The target is a RING-type E3 ubiquitin transferase from Pentapetalae.

Target sequence: MVSGSALSAAAKQAEQLRKDGNIYFKKDRFGAAIDAYTEAITLCPNVPVYWTNRALCHRRRNDWLKVEEDCRRAIQIDCSSVKVIFFHFLFRLC

Starting minibinder: MSEEKIEEILEELEKFAEENSEEAAEKLWKKIEEFMDSPEYSPFLVEVILFLRAAERAKKAKKKK

Modelled complex:
């Protein structure tokens, strides 16, 4: 049985990897950023921001197929918030 | 998630929708990137990313015709 301590450590490590990835992204080190986000995903695959941030890296590399794949995974994790954002978006475009 | 932050992105999104230019698209991309440290906006950002991609694909489809 996995202890709560082990799960907490993985979550903390994944969050540090996201922060590292964000730093790499700001330095235009998109390969390193992708690697950091990918490790965060491996530890905690159900956190949408890890996928969204990796998609932004892929966009900077013009890898649109991977952008779309990562975005779809983020939506699968948390589609409930999309309705609120979708209504705000539609309102602005009308 | 703050209404003001969502409004910042929506304002740039509206400018892109009105101008439909590469410059407006790049400004919107840069705005999205500002929220990489703000994980609560991820589901909203995904919709904006997919909208930008769909708009770019539609432009290419029109050019081919």
């Amino acid at each position: 049985m996995v202890s709560g301590s082990a799960l907490s450590a993985a979550a903390k490590q994944a969050e540090q990897l996201r922060k590292d990835g964000n730093i790499y992204f700001k330095k235009d080190r998109f390969g390193a950023a992708i690697d950091a986000y990918t490790e965060a995903i491996t530890l905690c695959p159900n956190v949408p921001v890890y996928w969204t941030n990796r998609a932004l890296c892929h966009r900077r590399r013009n890898d649109w197929l991977k952008v779309e794949e990562d975005c779809r995974r983020a939506i699968q994790i948390d589609c409930s918030s999309v309705k609120v954002i979708f209504f705000h978006f539609l309102f602005r475009l009308c | 998630m703050s209404e003001e932050k969502i409004e910042e992105i929506l304002e740039e999104l509206e400018k892109f929708a009105e101008e439909n230019s590469e410059e407006a698209a790049e400004k919107l991309w840069k705005k999205i990137e500002e929220f990489m440290d703000s994980p609560e906006y991820s589901p909203f950002l995904v919709e904006v990313i997919l909208f930008l991609r769909a708009a770019e694909r539609a432009k290419k489809a029109k050019k081919k015709k």

Every structure and every effect on binding described here comes from computation, with none measured by experiment.

## Step 1

What do A25L and V46A do to the starting binder?

Predicted binding is about the same, so the start remains the running best. Position 25 in helix 2 makes no lasting contact either way. In helix 3, the smaller A46 lets go of target T52 but still meets target C71 and I75, which may be enough.

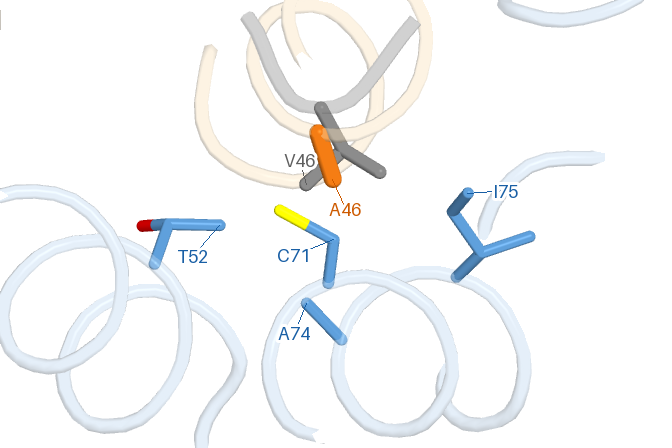
V46A, with the old side chain gray, the new one orange, and target T52, C71, A74 and I75 blue. The close-ups each come from a single predicted structure, whose polar contacts are dashed; a bond that most other predictions lack is treated as absent in the text.

## Step 2

How does the binder fare with E33Q and P43A?

It is predicted to bind far worse and cannot be placed reliably. E33 in helix 2 had formed salt bridges with target R59 and R60, which neutral glutamine cannot make. P43 in helix 3 had rested against target D78, so either edit could be responsible.

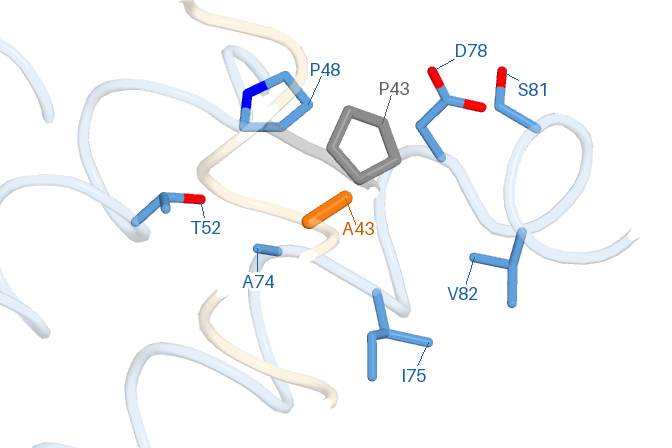
P43A, overlaid on the earlier pose, near target P48, D78 and V82.

## Step 3

What happens when helix 1 takes I6K and L13F?

The variant scores below the running best. Position 6 has no steady contact before or after. L13 had leaned on target F89, but the bulkier phenylalanine does not, and binder L10 loses F89 too. A disturbed hydrophobic patch is a plausible cause.

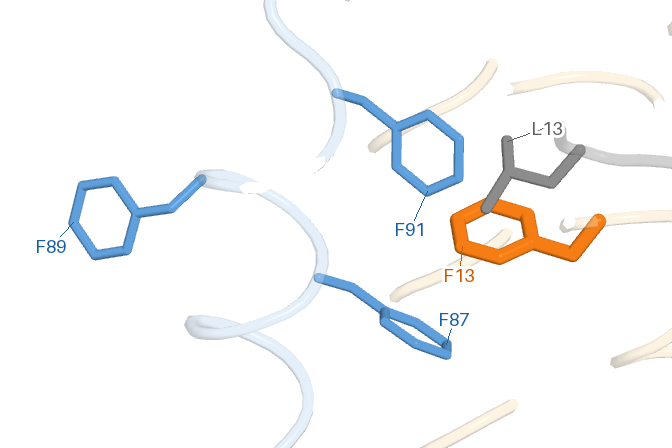
L13F beside target F87, F89 and F91.

## Step 4

What comes of pairing E33R with L50F?

The pair is strongly disfavored by the calculation, and no dependable binding position emerges. Arginine puts a positive charge where glutamate had paired with target R59 and R60, probably repelling them. Phenylalanine may also crowd the spot where L50 in helix 3 touched target C71.

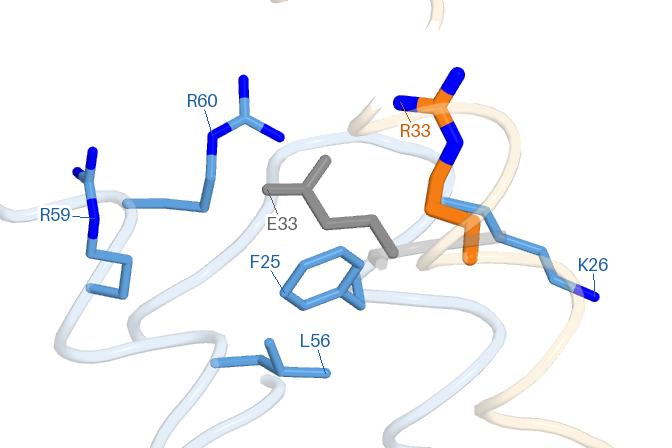
E33R with target F25, R59 and R60.

## Step 5

And if E33Q comes with E47D?

Predicted binding is much weaker, with the binder's placement uncertain. Aspartate keeps the charge of E47 in helix 3 but shortens a side chain that had reached target V82. Losing the charge on binder E33 is again a likely cause, though it is not tested alone.

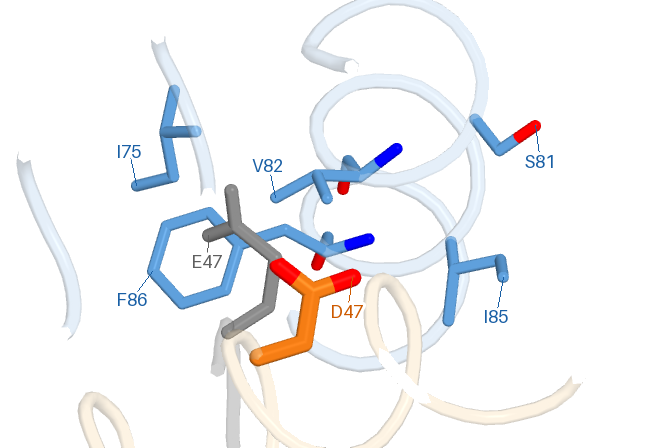
E47D near target I75, V82 and F86.

## Step 6

What is the effect of E7V with I49E?

Together they are predicted to be very harmful, leaving no trustworthy model of the complex. Valine cannot keep the salt bridge from E7 in helix 1 to target R92. I49 in helix 3 had sat against target L56 and C71, nonpolar surroundings where burying glutamate is probably costly.

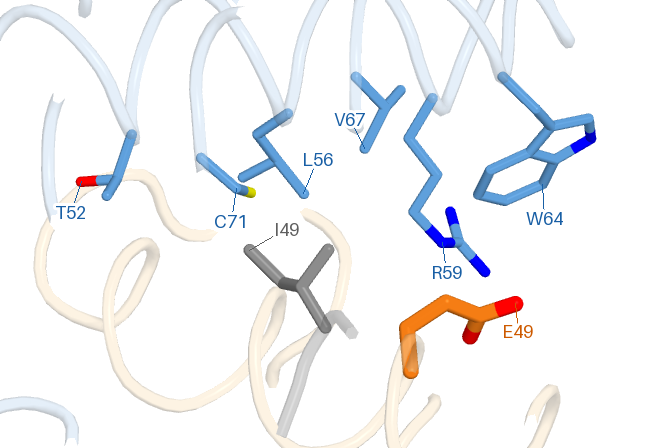
I49E among target L56, W64, V67 and C71.

## Step 7

Where do S42A and E56Q, both in helix 3, lead?

This design is predicted to bind better and becomes the running best. A42 gives up serine's hydrogen bonds to target T52 and the P48 backbone, yet nestles against target P48, V49 and T52, so those bonds seem dispensable. Q56 gains a contact with target W64, perhaps because a neutral amide lies against the ring more readily than a charged group. The two contributions cannot be separated.

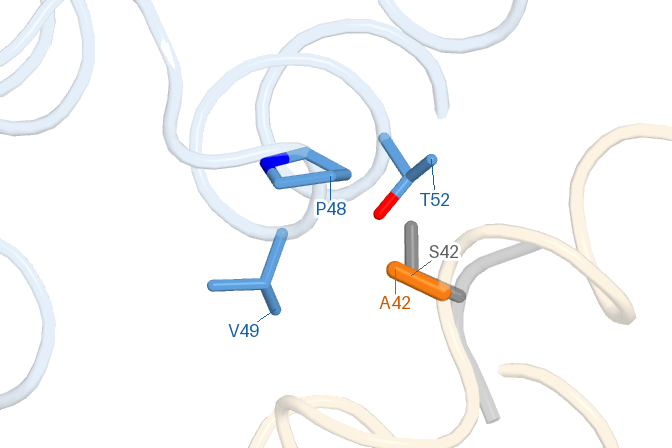
S42A beside target P48, V49 and T52.

## Step 8

With those edits kept, what do M36E and P39M bring?

The variant scores far below the running best, and its docking is unresolved. M36, in the loop before helix 3, had nestled among target F25, Y37, N53 and L56, a largely hydrophobic pocket unlikely to welcome a charge. P39M also removes a rigid proline that touched target V49.

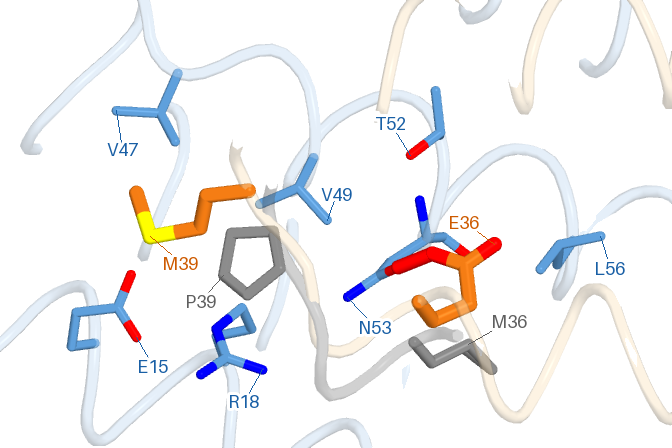
M36E and P39M with target R18, V49, N53 and L56.

## Step 9

How do W29F and V46A compare with the running best?

Predicted binding is stronger, and both edits are carried forward. F29 in helix 2 keeps tryptophan's contacts with target L56, R59 and W64, while A46 keeps target C71 and I75 but loses T52. Elsewhere, binder E47, L50 and L52 newly reach target I75, E68 and W64, respectively, although binder I49 leaves target L56. Smaller side chains may let helix 3 settle differently, but neither edit earns the credit alone.

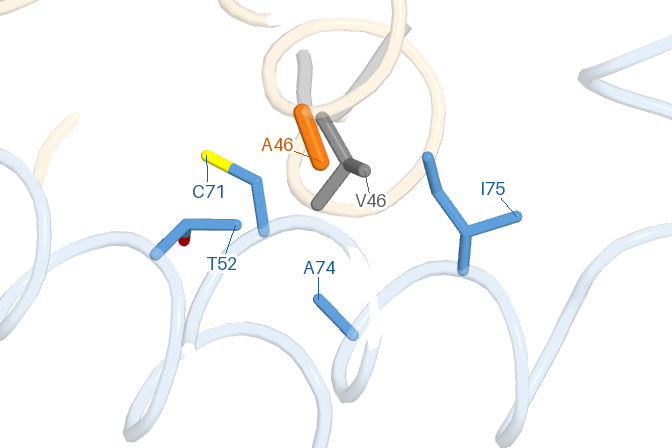
V46A facing target T52, C71, A74 and I75.

## Step 10

What follows from M36R and P43T?

The binder is predicted to bind much worse. R36 stays against target F25, N53 and L56 but loses Y37 and the backbone hydrogen bonds to target N22 and N53, suggesting a poor fit. T43 trades target P48 and V82 for I75 and a hydrogen bond to the D78 backbone. Salt bridges to target K26 and R92 also disappear.

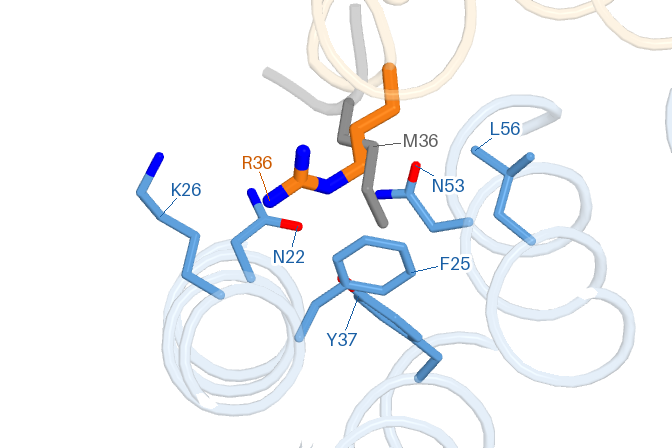
M36R amid target N22, F25, Y37, N53 and L56.

## Step 11

What about I6L together with A46E?

These edits are heavily disfavored by the calculation, which finds no convincing placement. I6 in helix 1 touches target I85 in the running best, and leucine is a mild substitute. The likelier culprit is glutamate, which brings length and charge to where A46 met nonpolar target C71 and I75.

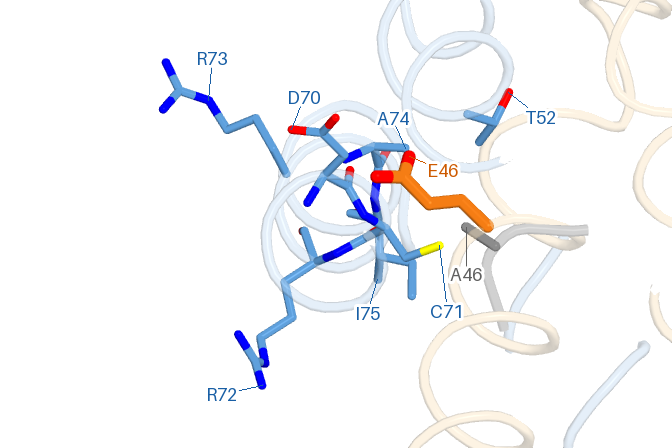
A46E, superimposed on the earlier pose, near target T52, C71 and I75.

## Step 12

How does M36R do alongside A25L?

Predicted binding is far weaker. L25 makes no stable target contact. The backbone of R36 hydrogen-bonds to target R18, N22 and N53, but the contacts with target Y37 and L56 are gone. Extra polar bonds apparently cannot replace methionine's fit in the pocket.

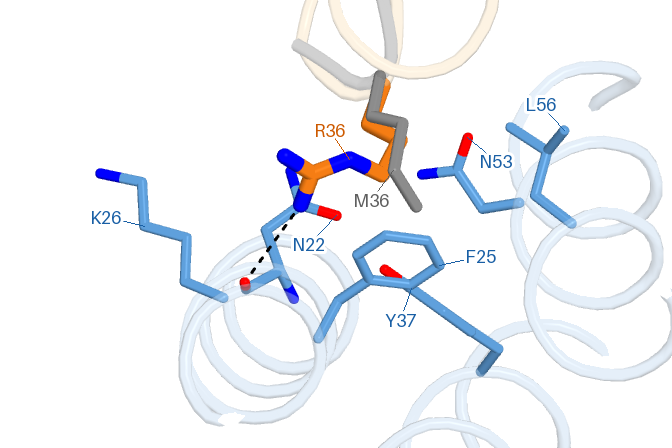
M36R with target N22, F25, K26, Y37, N53 and L56.

## Step 13

What changes with F29Y and M36L?

The pair is predicted to be very harmful. Y29 keeps target R59 and W64 but loses L56. L36 retains the backbone hydrogen bonds yet misses target Y37 and L56. Branched leucine may lack methionine's flexible reach, though tyrosine's added hydroxyl could share the blame.

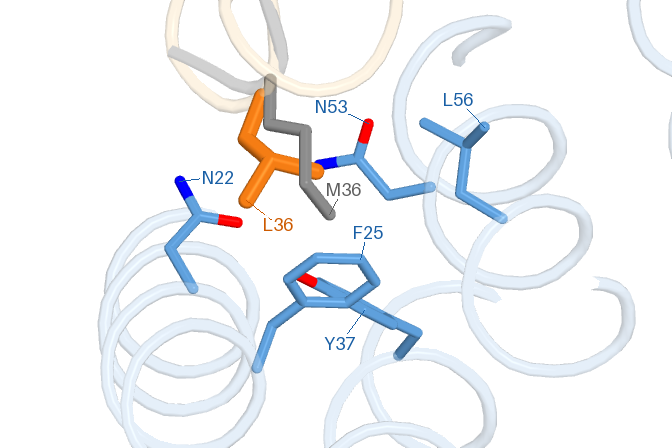
M36L among target N22, F25, Y37, N53 and L56.

## Step 14

Do I6V and R53W make a difference?

Yes, the design scores below the running best. The shorter V6 no longer reaches target I85. W53 in helix 3 still lies against target W64 and E68 but cannot form arginine's salt bridge with E68. Either loss could matter, as could binder F29 slipping off target L56.

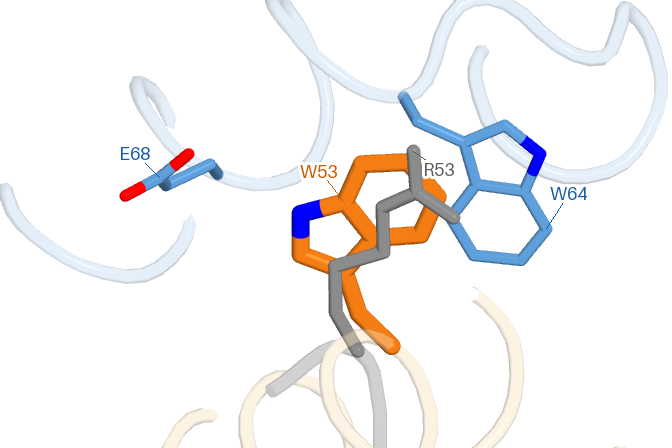
R53W next to target W64 and E68.

## Step 15

What results from combining E33Q and I49M?

The variant is predicted to bind far worse, and its position on the target is unclear. In the running best, E33 pairs with target R60 and I49 touches target C71. Methionine keeps position 49 hydrophobic, so suspicion again falls on the missing negative charge.

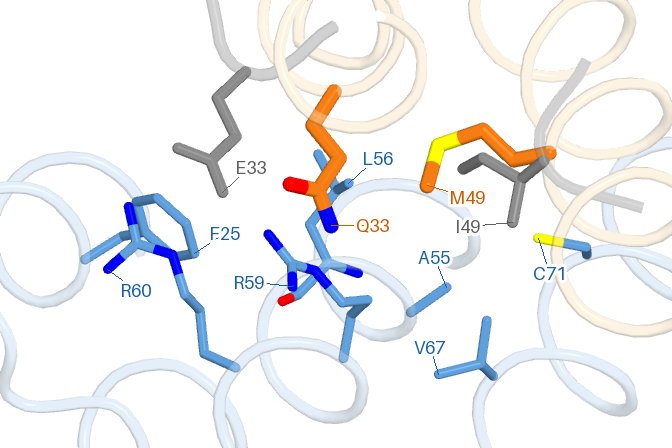
E33Q and I49M, laid over the earlier pose, with target F25, L56, R59, R60 and C71.

## Step 16

What if F29W restores the tryptophan, accompanied by L52I?

Predicted binding is weaker, and neither edit is kept. W29 meets target L56, R59 and W64 just as phenylalanine does, so its contacts do not explain the drop. In helix 3, I52 loses leucine's contact with target W64 and binder V48 leaves target F86, hinting at a less snug helix.

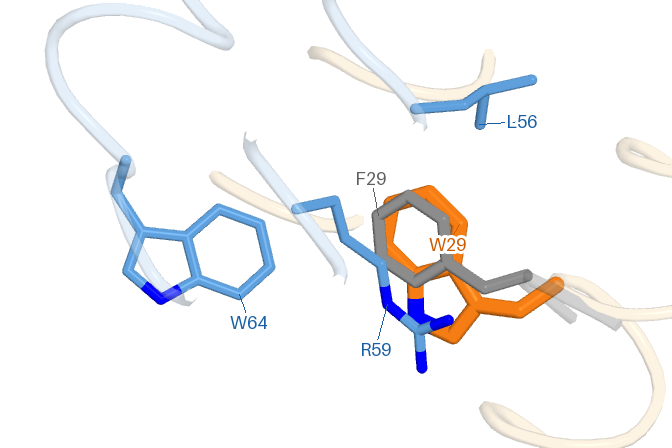
F29W against target L56, R59 and W64.

## The overall best

Which design comes out ahead?

The design from step 9, carrying W29F, S42A, V46A and E56Q, is predicted to bind far better than the start, and its interface is modelled with confidence.

Final sequence: MSEEKIEEILEELEKFAEENSEEAAEKLFKKIEEFMDSPEYAPFLAEVILFLRAAQRAKKAKKKK

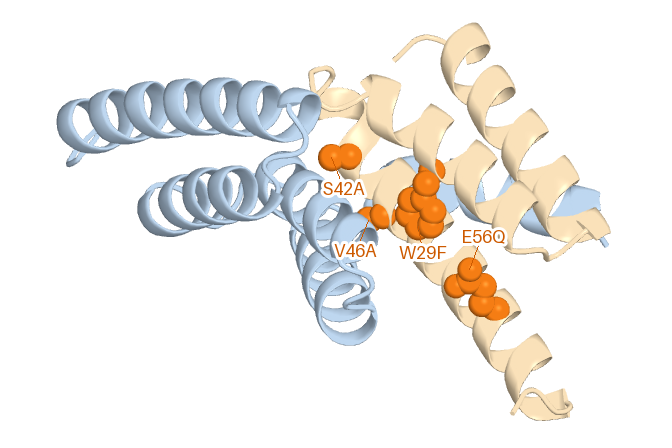
The final complex, with the target pale blue, the binder pale orange and the side chains changed by W29F, S42A, V46A and E56Q as orange spheres.

## Lessons for design

What does this target want from a binder?

Since the edits come in pairs, preferences at single positions are inferences. The predictions favor methionine at binder position 36, in the pocket of target F25, Y37, N53 and L56, and glutamate at 33, beside target R59 and R60. Every variant replacing either is predicted to bind far worse.

They also favor phenylalanine at 29, small alanines at 42 and 46, and L52 and neutral Q56 against target W64. Hydrophobic binder residues I49 and L50 cover target C71, while L10 and L13 cover target F89. Complementary charges complete the modelled interface: binder E7 and E14 with target R92, binder D37 with target R18 and K26, and binder R53 with target E68.

The predictions argue against placing a charge at binder positions 36, 46 or 49, removing the charge at 33 or 53, and assuming that any hydrophobic side chain can stand in for M36.